The starting design is a 93-residue minibinder that lays two helices against peptidyl-tRNA hydrolase from Prymnesiaceae. Every structure and outcome here is a computed prediction, not an experimental measurement.

Target sequence: MDEDEQLARAIALSLGASPEPLGLLANPHGDARQMYEQTKMVCLVREDLGMGTGKIAAQVAHGALGAYRRCAERSPHNLVAWEMGGEACIVLRVRSRTELDQLLVDADAKGLTTYAVHDAGRTQVEAGTQTVGCIGPGPVRIIDTVTGHLQLYN

Starting binder: MKKLRKLVYKIAVKLARIVLKIANKLILKLHKKIRKKLGIKPGQPMADLSPEQREAYKKALAKVLEIFEKAKEIIAEILIIGEKIRKELRKLE

A model of the two together, with the target as the first chain:
Amino acid sequence: MDEDEQLARAIALSLGASPEPLGLLANPHGDARQMYEQTKMVCLVREDLGMGTGKIAAQVAHGALGAYRRCAERSPHNLVAWEMGGEACIVLRVRSRTELDQLLVDADAKGLTTYAVHDAGRTQVEAGTQTVGCIGPGPVRIIDTVTGHLQLYN
Amino acid sequence: MKKLRKLVYKIAVKLARIVLKIANKLILKLHKKIRKKLGIKPGQPMADLSPEQREAYKKALAKVLEIFEKAKEIIAEILIIGEKIRKELRKLE
């Protein structure tokens, strides 16, 4: 796949379209009653770090803010759809740094906004530790292909 | 002739990117303008809005998303035209 075709696929994924080559890109013949795809944000928490609930809450908040601002710059249509849809935010557990990194890479490859939270080393974890990764806001359909197998953090 | 077909493809993709960038900038600008007009404070979540504010906001945002739908239509037309041109050029090879 040459560079120009890769770019065309990246544009299609950014629009939430099927990456079919030269197809009419996610033909927008969706149901007239539901013109906009359902969206969510997902926050991935490293359970292997043993963070307390207050630390987790703060790190998720940082991640959500970072993902929000990055989405506004890169895919503001997803941000607007997310606000219309009630700002759904799902917190999931991941087991390791390696799993978190791979999920963020996979999400990025699919055109989703990603954001990684790094701790400043003030409590419970070493400085620079990647504690939470956030994906979206973006289409639930696409996000589920990356994170749909993960368990909720509860 | 292969070079010309690649050039047509590059132009089509570049135009599609320009349309997307313009649409994204407009959507972001209108998003900020709508929040300011409706008195929604920076960072205020949807849950803090009154029912009246929330309904007005949702209606305004729906109109903003129509801009993105229009942009998708324009991008599709650009890519379709580009492909038609590439197919005609292939016949000349």

The binder's first helix runs from Y9, near target D4, past N24, I27 and L28, around target P76. Its H31 and R35, along with Y57 from the second helix, make polar contacts with target E83. That second helix also nestles L65 among target Y36, H77, V80, A81 and M84, and rests K72 and I75 against target L15. Each candidate is compared with its parent, the best design so far, and mutations always refer to the binder.

## Candidate 1

N24S/Y57F is a poorer predicted binder than the starting design. N24 lay against target P76, and Y57 hydrogen-bonded to target E83. Phenylalanine lacks the hydroxyl for that bond and serine has less reach, so either could explain why the model cannot place this variant reliably.

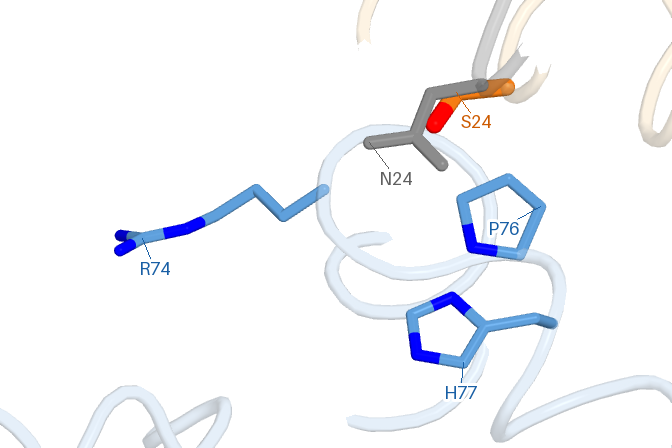
N24S near target R74, P76 and H77, with the old side chain gray, the new one orange and target residues blue. In every panel, a dashed line is a polar contact in that particular model; a bond that most other predictions lack is treated as absent in the text.

## Candidate 2

L28V/P45K also makes a poorer predicted binder, with no dependable pose. L28 covered target A72 and P76, which the shorter valine may struggle to do. P45 only grazed target E87, but replacing a proline could loosen the binder's loop.

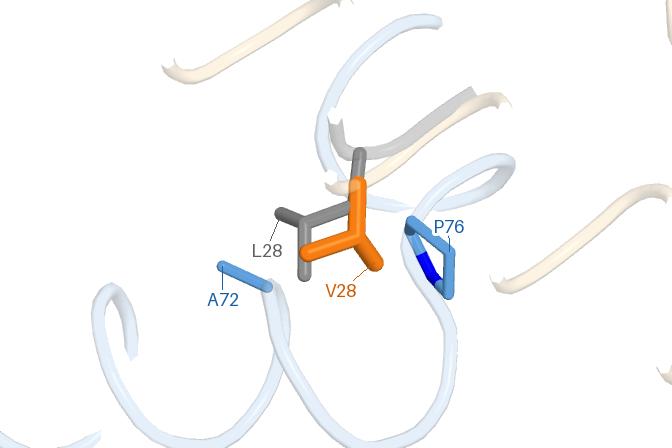
L28V beside target A72 and P76.

## Candidate 3

With L65F/F68L, the design is a poorer predicted binder and its placement is uncertain. A rigid ring may not fit the hydrophobic pocket that held L65, while position 68 gives up the ring that leaned on target H77.

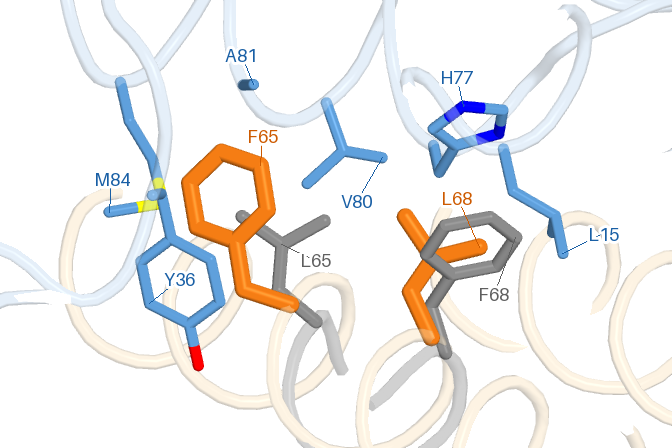
L65F/F68L laid onto the earlier pose, with target L15, Y36, H77, V80, A81 and M84.

## Candidate 4

R17A/I27V is a far better predicted binder and becomes the parent. Both smaller side chains keep their partners, A17 with target L7 and V27 with target P76. Elsewhere, K10 gains a salt bridge to target D4, L20 meets target I11, and I80 meets target L25. Trimming may let the helices settle closer, though neither mutation can be credited alone.

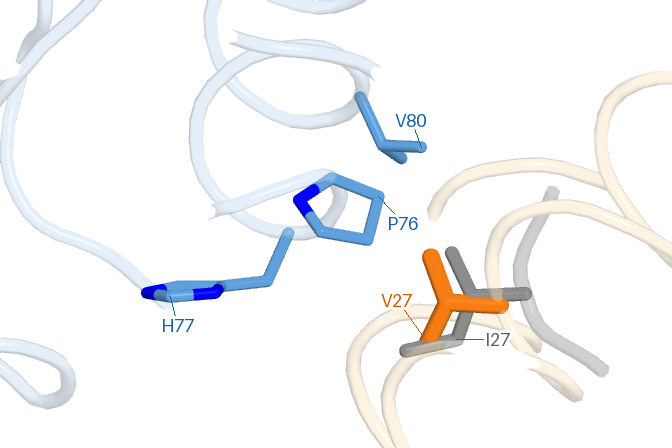
I27V near target P76, H77 and V80.

## Candidate 5

L28W/K72L gives a much poorer predicted binder, without a trustworthy pose. L28 only brushed target A72 and P76 in the parent, but tryptophan may be too bulky there. Leucine at 72 loses the reach and charge of the lysine that lay along target L15.

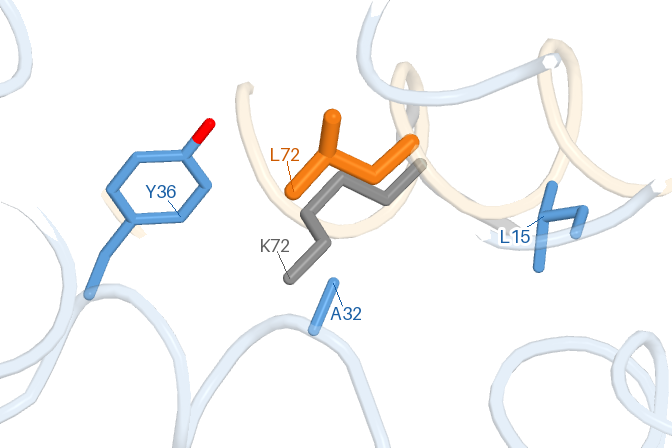
K72L with target L15, A32 and Y36.

## Candidate 6

N24G/I75L is a far poorer predicted binder, and no convincing complex emerges. Glycine removes the side chain that touched target P76 and tends to destabilize helices. Leucine also changes the shape that I75 presented to target L15.

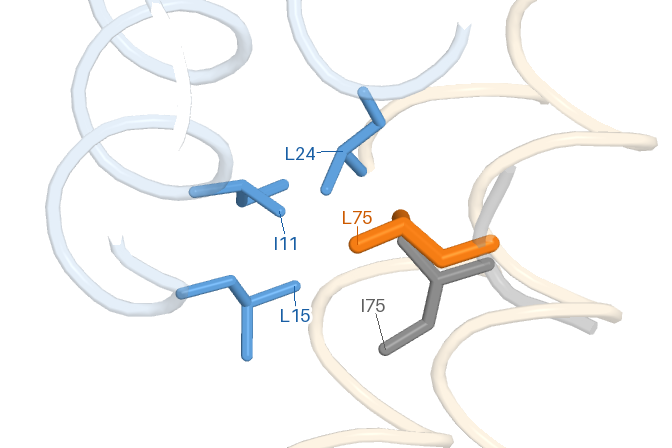
I75L laid onto the earlier pose, near target I11, L15 and L24.

## Candidate 7

F68Y/I80E yields a better predicted binder and is carried forward. F68 touched target L15 and H77; tyrosine keeps the H77 contact and adds a hydrogen bond to it. E80 gives up the contact with target L25, and salt bridges to target D4 and E5 disappear. The new hydrogen bond may offset these losses, but its effect is not isolated.

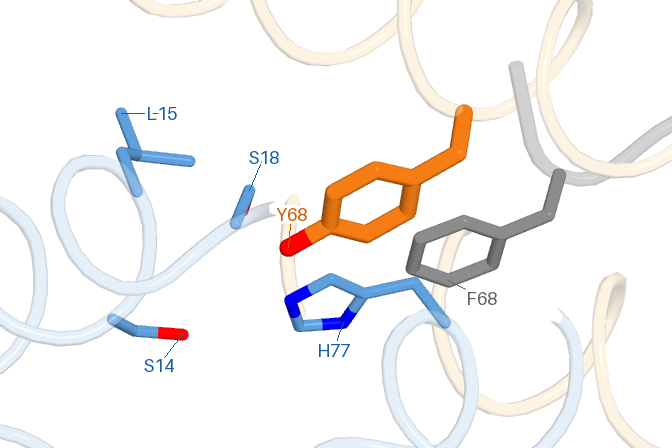
F68Y among target S14, L15, S18 and H77.

## Candidate 8

L65V/Y68E is a much poorer predicted binder. E68 still touches and hydrogen-bonds to target H77, but V65 leaves the pocket and only skims target L25. The pose shifts, and H31 loses target E83. The vacated pocket looks the likelier cause.

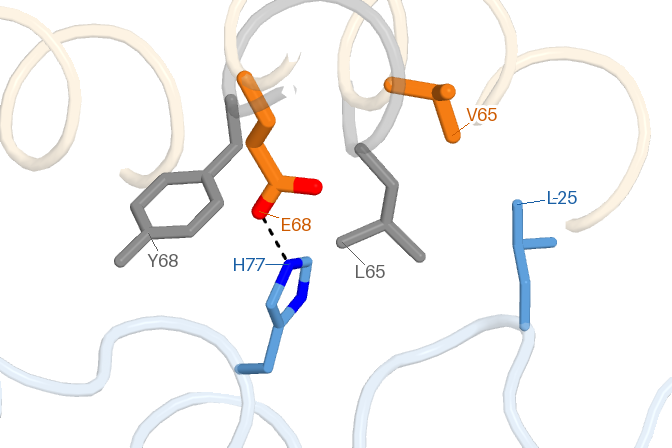
L65V/Y68E with target L25 and H77, the old binder laid onto the new pose.

## Candidate 9

Y9N/E66H produces a far poorer predicted binder that cannot be positioned with confidence. Y9 rested on target D4, while E66 touched target Q34 and made a backbone hydrogen bond with target Y36. The smaller asparagine or the histidine ring could each upset the fit.

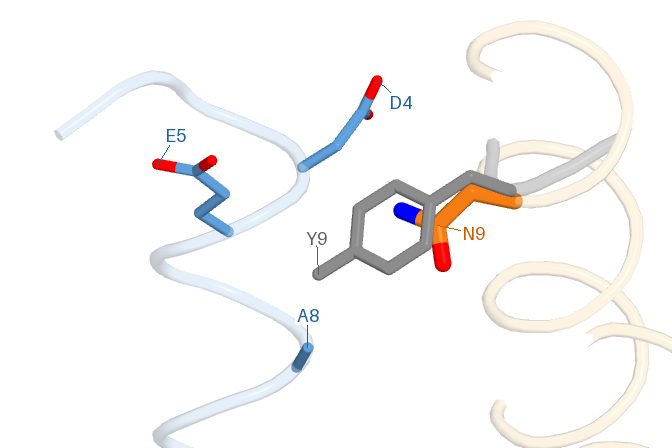
Y9N laid onto the earlier pose, near target D4, E5 and A8.

## Candidate 10

With R35L/E55D, the result is a much poorer predicted binder with no reliable pose. Leucine cannot replace R35's salt bridge to target E83, a plausible cause. E55 was only marginally in contact with target R33, and aspartate is shorter still.

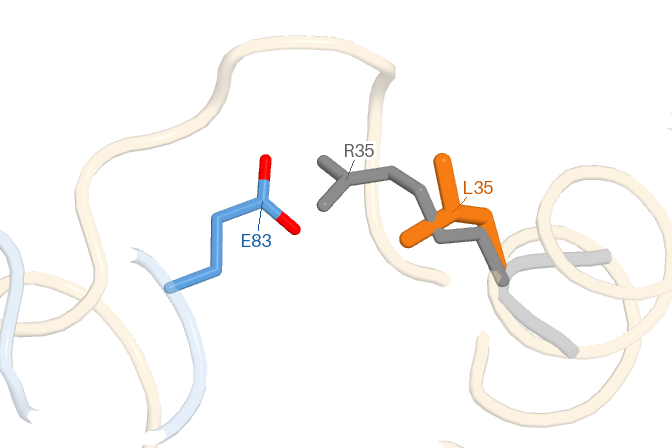
R35L laid onto the earlier pose, beside target E83.

## Candidate 11

K14Y/I75V is a far poorer predicted binder. K14 scarcely reached target D4, and tyrosine finds no lasting partner. Where I75 sat against target L15, valine only brushes it and target I11, suggesting that this hydrophobic patch needs the extra carbon.

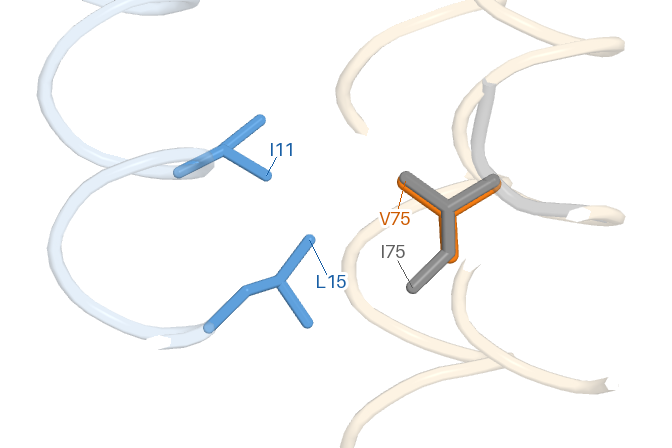
I75V with target I11 and L15, the old binder laid onto the new pose.

## Candidate 12

V27Y/L65Y makes a much poorer predicted binder. Y27 extends from target P76 to H77 and V80, but Y65 abandons most of the pocket, touching target P21 and Y36. The pose moves, separating H31 from target E83 and M46 from target E87. The rings probably take more room than the parent's fit allows.

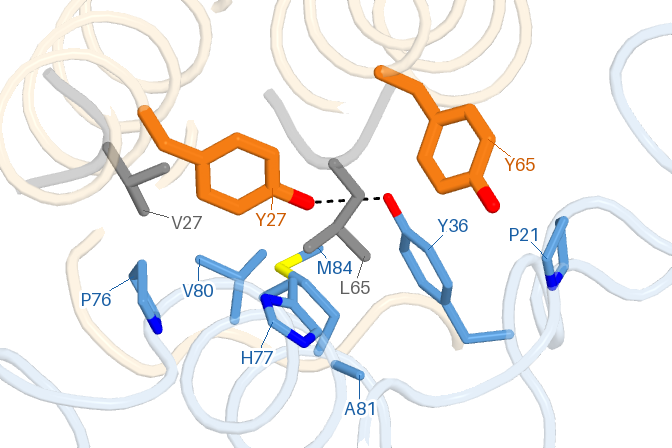
V27Y/L65Y with target P21, Y36, P76, H77, V80, A81 and M84.

## Candidate 13

V19L/L28R is a better predicted binder and takes over as parent. Position 19 has no stable target contact before or after. R28 keeps leucine's contact with target P76 and adds a hydrogen bond to the backbone of target E73. Salt bridges also return, from K10 to target D4 and from R86 to target E5. Arginine's long stem and polar tip seem well suited here, although L19 could help by stabilizing the helix.

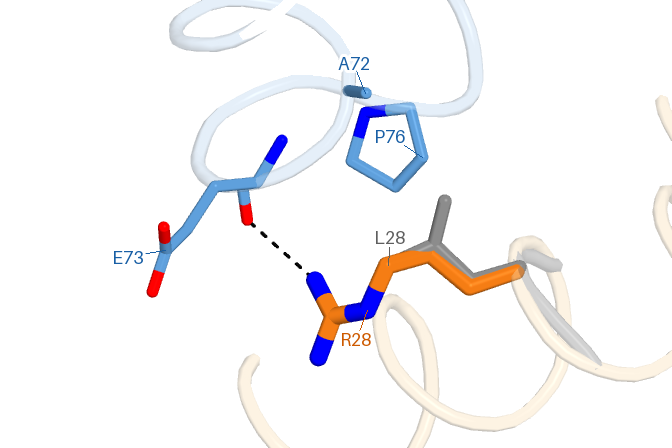
L28R near target A72, E73 and P76.

## Candidate 14

A17F/E55Q is a far poorer predicted binder. F17 adds target I11 to alanine's contact with target L7, but neutral Q55 loses the salt bridge E55 makes with target R33 in this parent. K59's bridge to target D31 goes too. The lost charge pairs, or crowding at 17, may outweigh the extra contact.

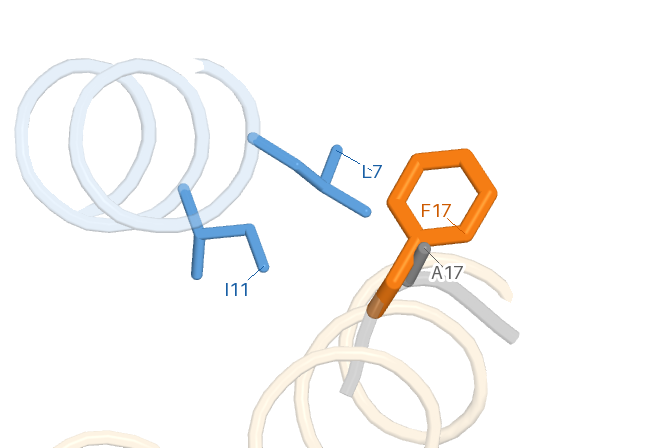
A17F against target L7 and I11.

## Candidate 15

A16M/Y68M gives a much poorer predicted binder, with its pose unresolved. A16 sat just within reach of target I11, where methionine may crowd the interface. Position 68 trades the ring against target H77 for a flexible chain.

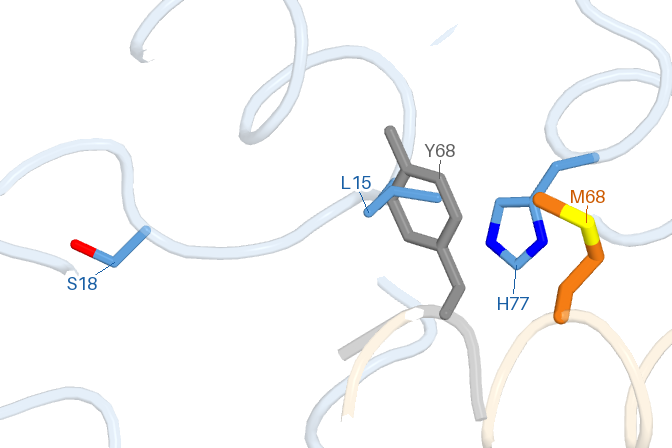
Y68M near target L15, S18 and H77.

## Candidate 16

N24I/K72Q is a far poorer predicted binder and lacks a credible pose. Isoleucine puts a branched, nonpolar group where N24 met target P76. K72 both touched target L15 and hydrogen-bonded to its backbone, which the shorter glutamine may not manage.

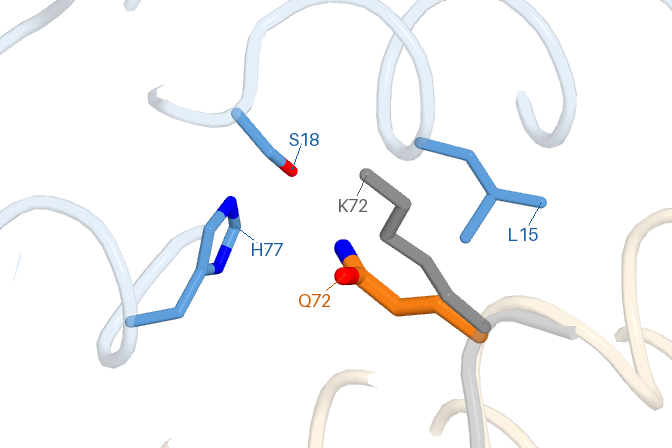
K72Q laid onto the earlier pose, with target L15, S18 and H77.

## Candidate 17

With N24F/E66Q, the design is again a much poorer predicted binder that cannot be placed securely. Phenylalanine may be too large beside target P76. Q66 drops the charge of the residue that met target Q34 and Y36, though those contacts do not show why charge would matter.

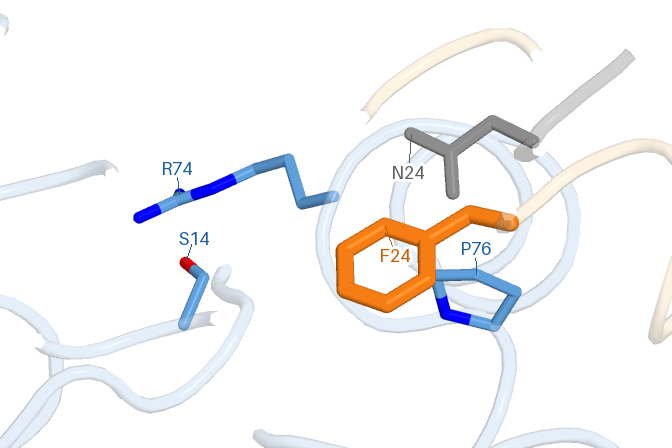
N24F near target S14, R74 and P76.

## Candidate 18

V27S/L65Y is a far poorer predicted binder. S27 still touches target P76, but Y65 again ends up against target P21 and Y36, outside most of the pocket. H31 and M46 lose their hydrogen bonds to target E83 and E87. Seeing the same displacement with a large and a small residue at 27 points to the tyrosine at 65.

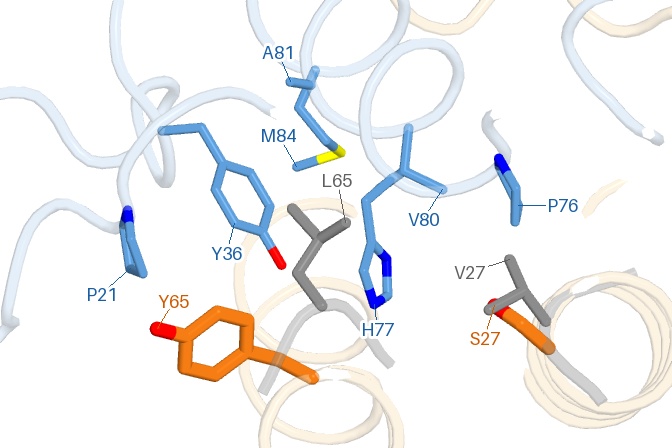
V27S/L65Y with target P21, Y36, P76, H77, V80, A81 and M84.

## What the predictions favor

The best design is candidate 13, which carries R17A/V19L/I27V/L28R/F68Y/I80E. It is a far better predicted binder than the start, with a confidently modelled interface.

Final binder: MKKLRKLVYKIAVKLAAILLKIANKLVRKLHKKIRKKLGIKPGQPMADLSPEQREAYKKALAKVLEIYEKAKEIIAEILEIGEKIRKELRKLE

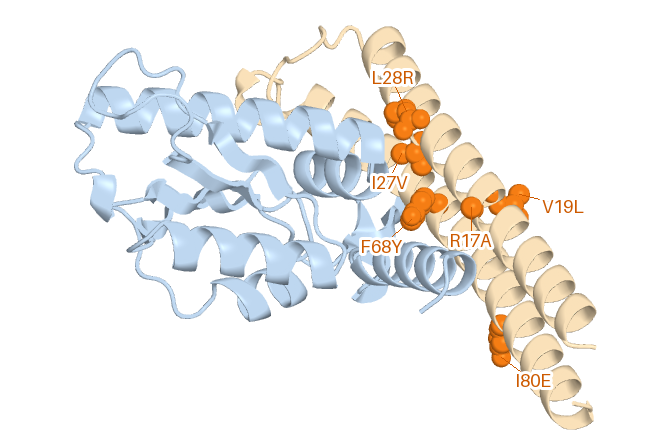
The final complex, with the target pale blue, the binder pale orange and side chains that differ from the start as orange spheres.

Because mutations came in pairs, each preference is an inference. The clearest is for leucine at binder position 65, in the pocket of target Y36, H77, V80, A81 and M84; every candidate with a smaller or aromatic residue there fares worse. Next to it, the predictions favor an aromatic 68 against target H77, although the tyrosine's hydrogen bond does not persist in the final model. They also favor K72 and I75 at target L15.

Along the binder's first helix, the preferred set is a small residue at 17 against target L7, then asparagine at 24, valine at 27 and arginine at 28 around target P76. Smaller and more hydrophobic replacements for N24 all appear in poorer predicted binders.

Around these contacts, the models favor complementary polar groups: H31, R35 and Y57 for target E83, positive K10 and R86 for target D4 and E5, E55 for target R33, and K59 for target D31. Avoid stripping out these partners or adding bulky rings at 17, 24, 27, 28 or 65.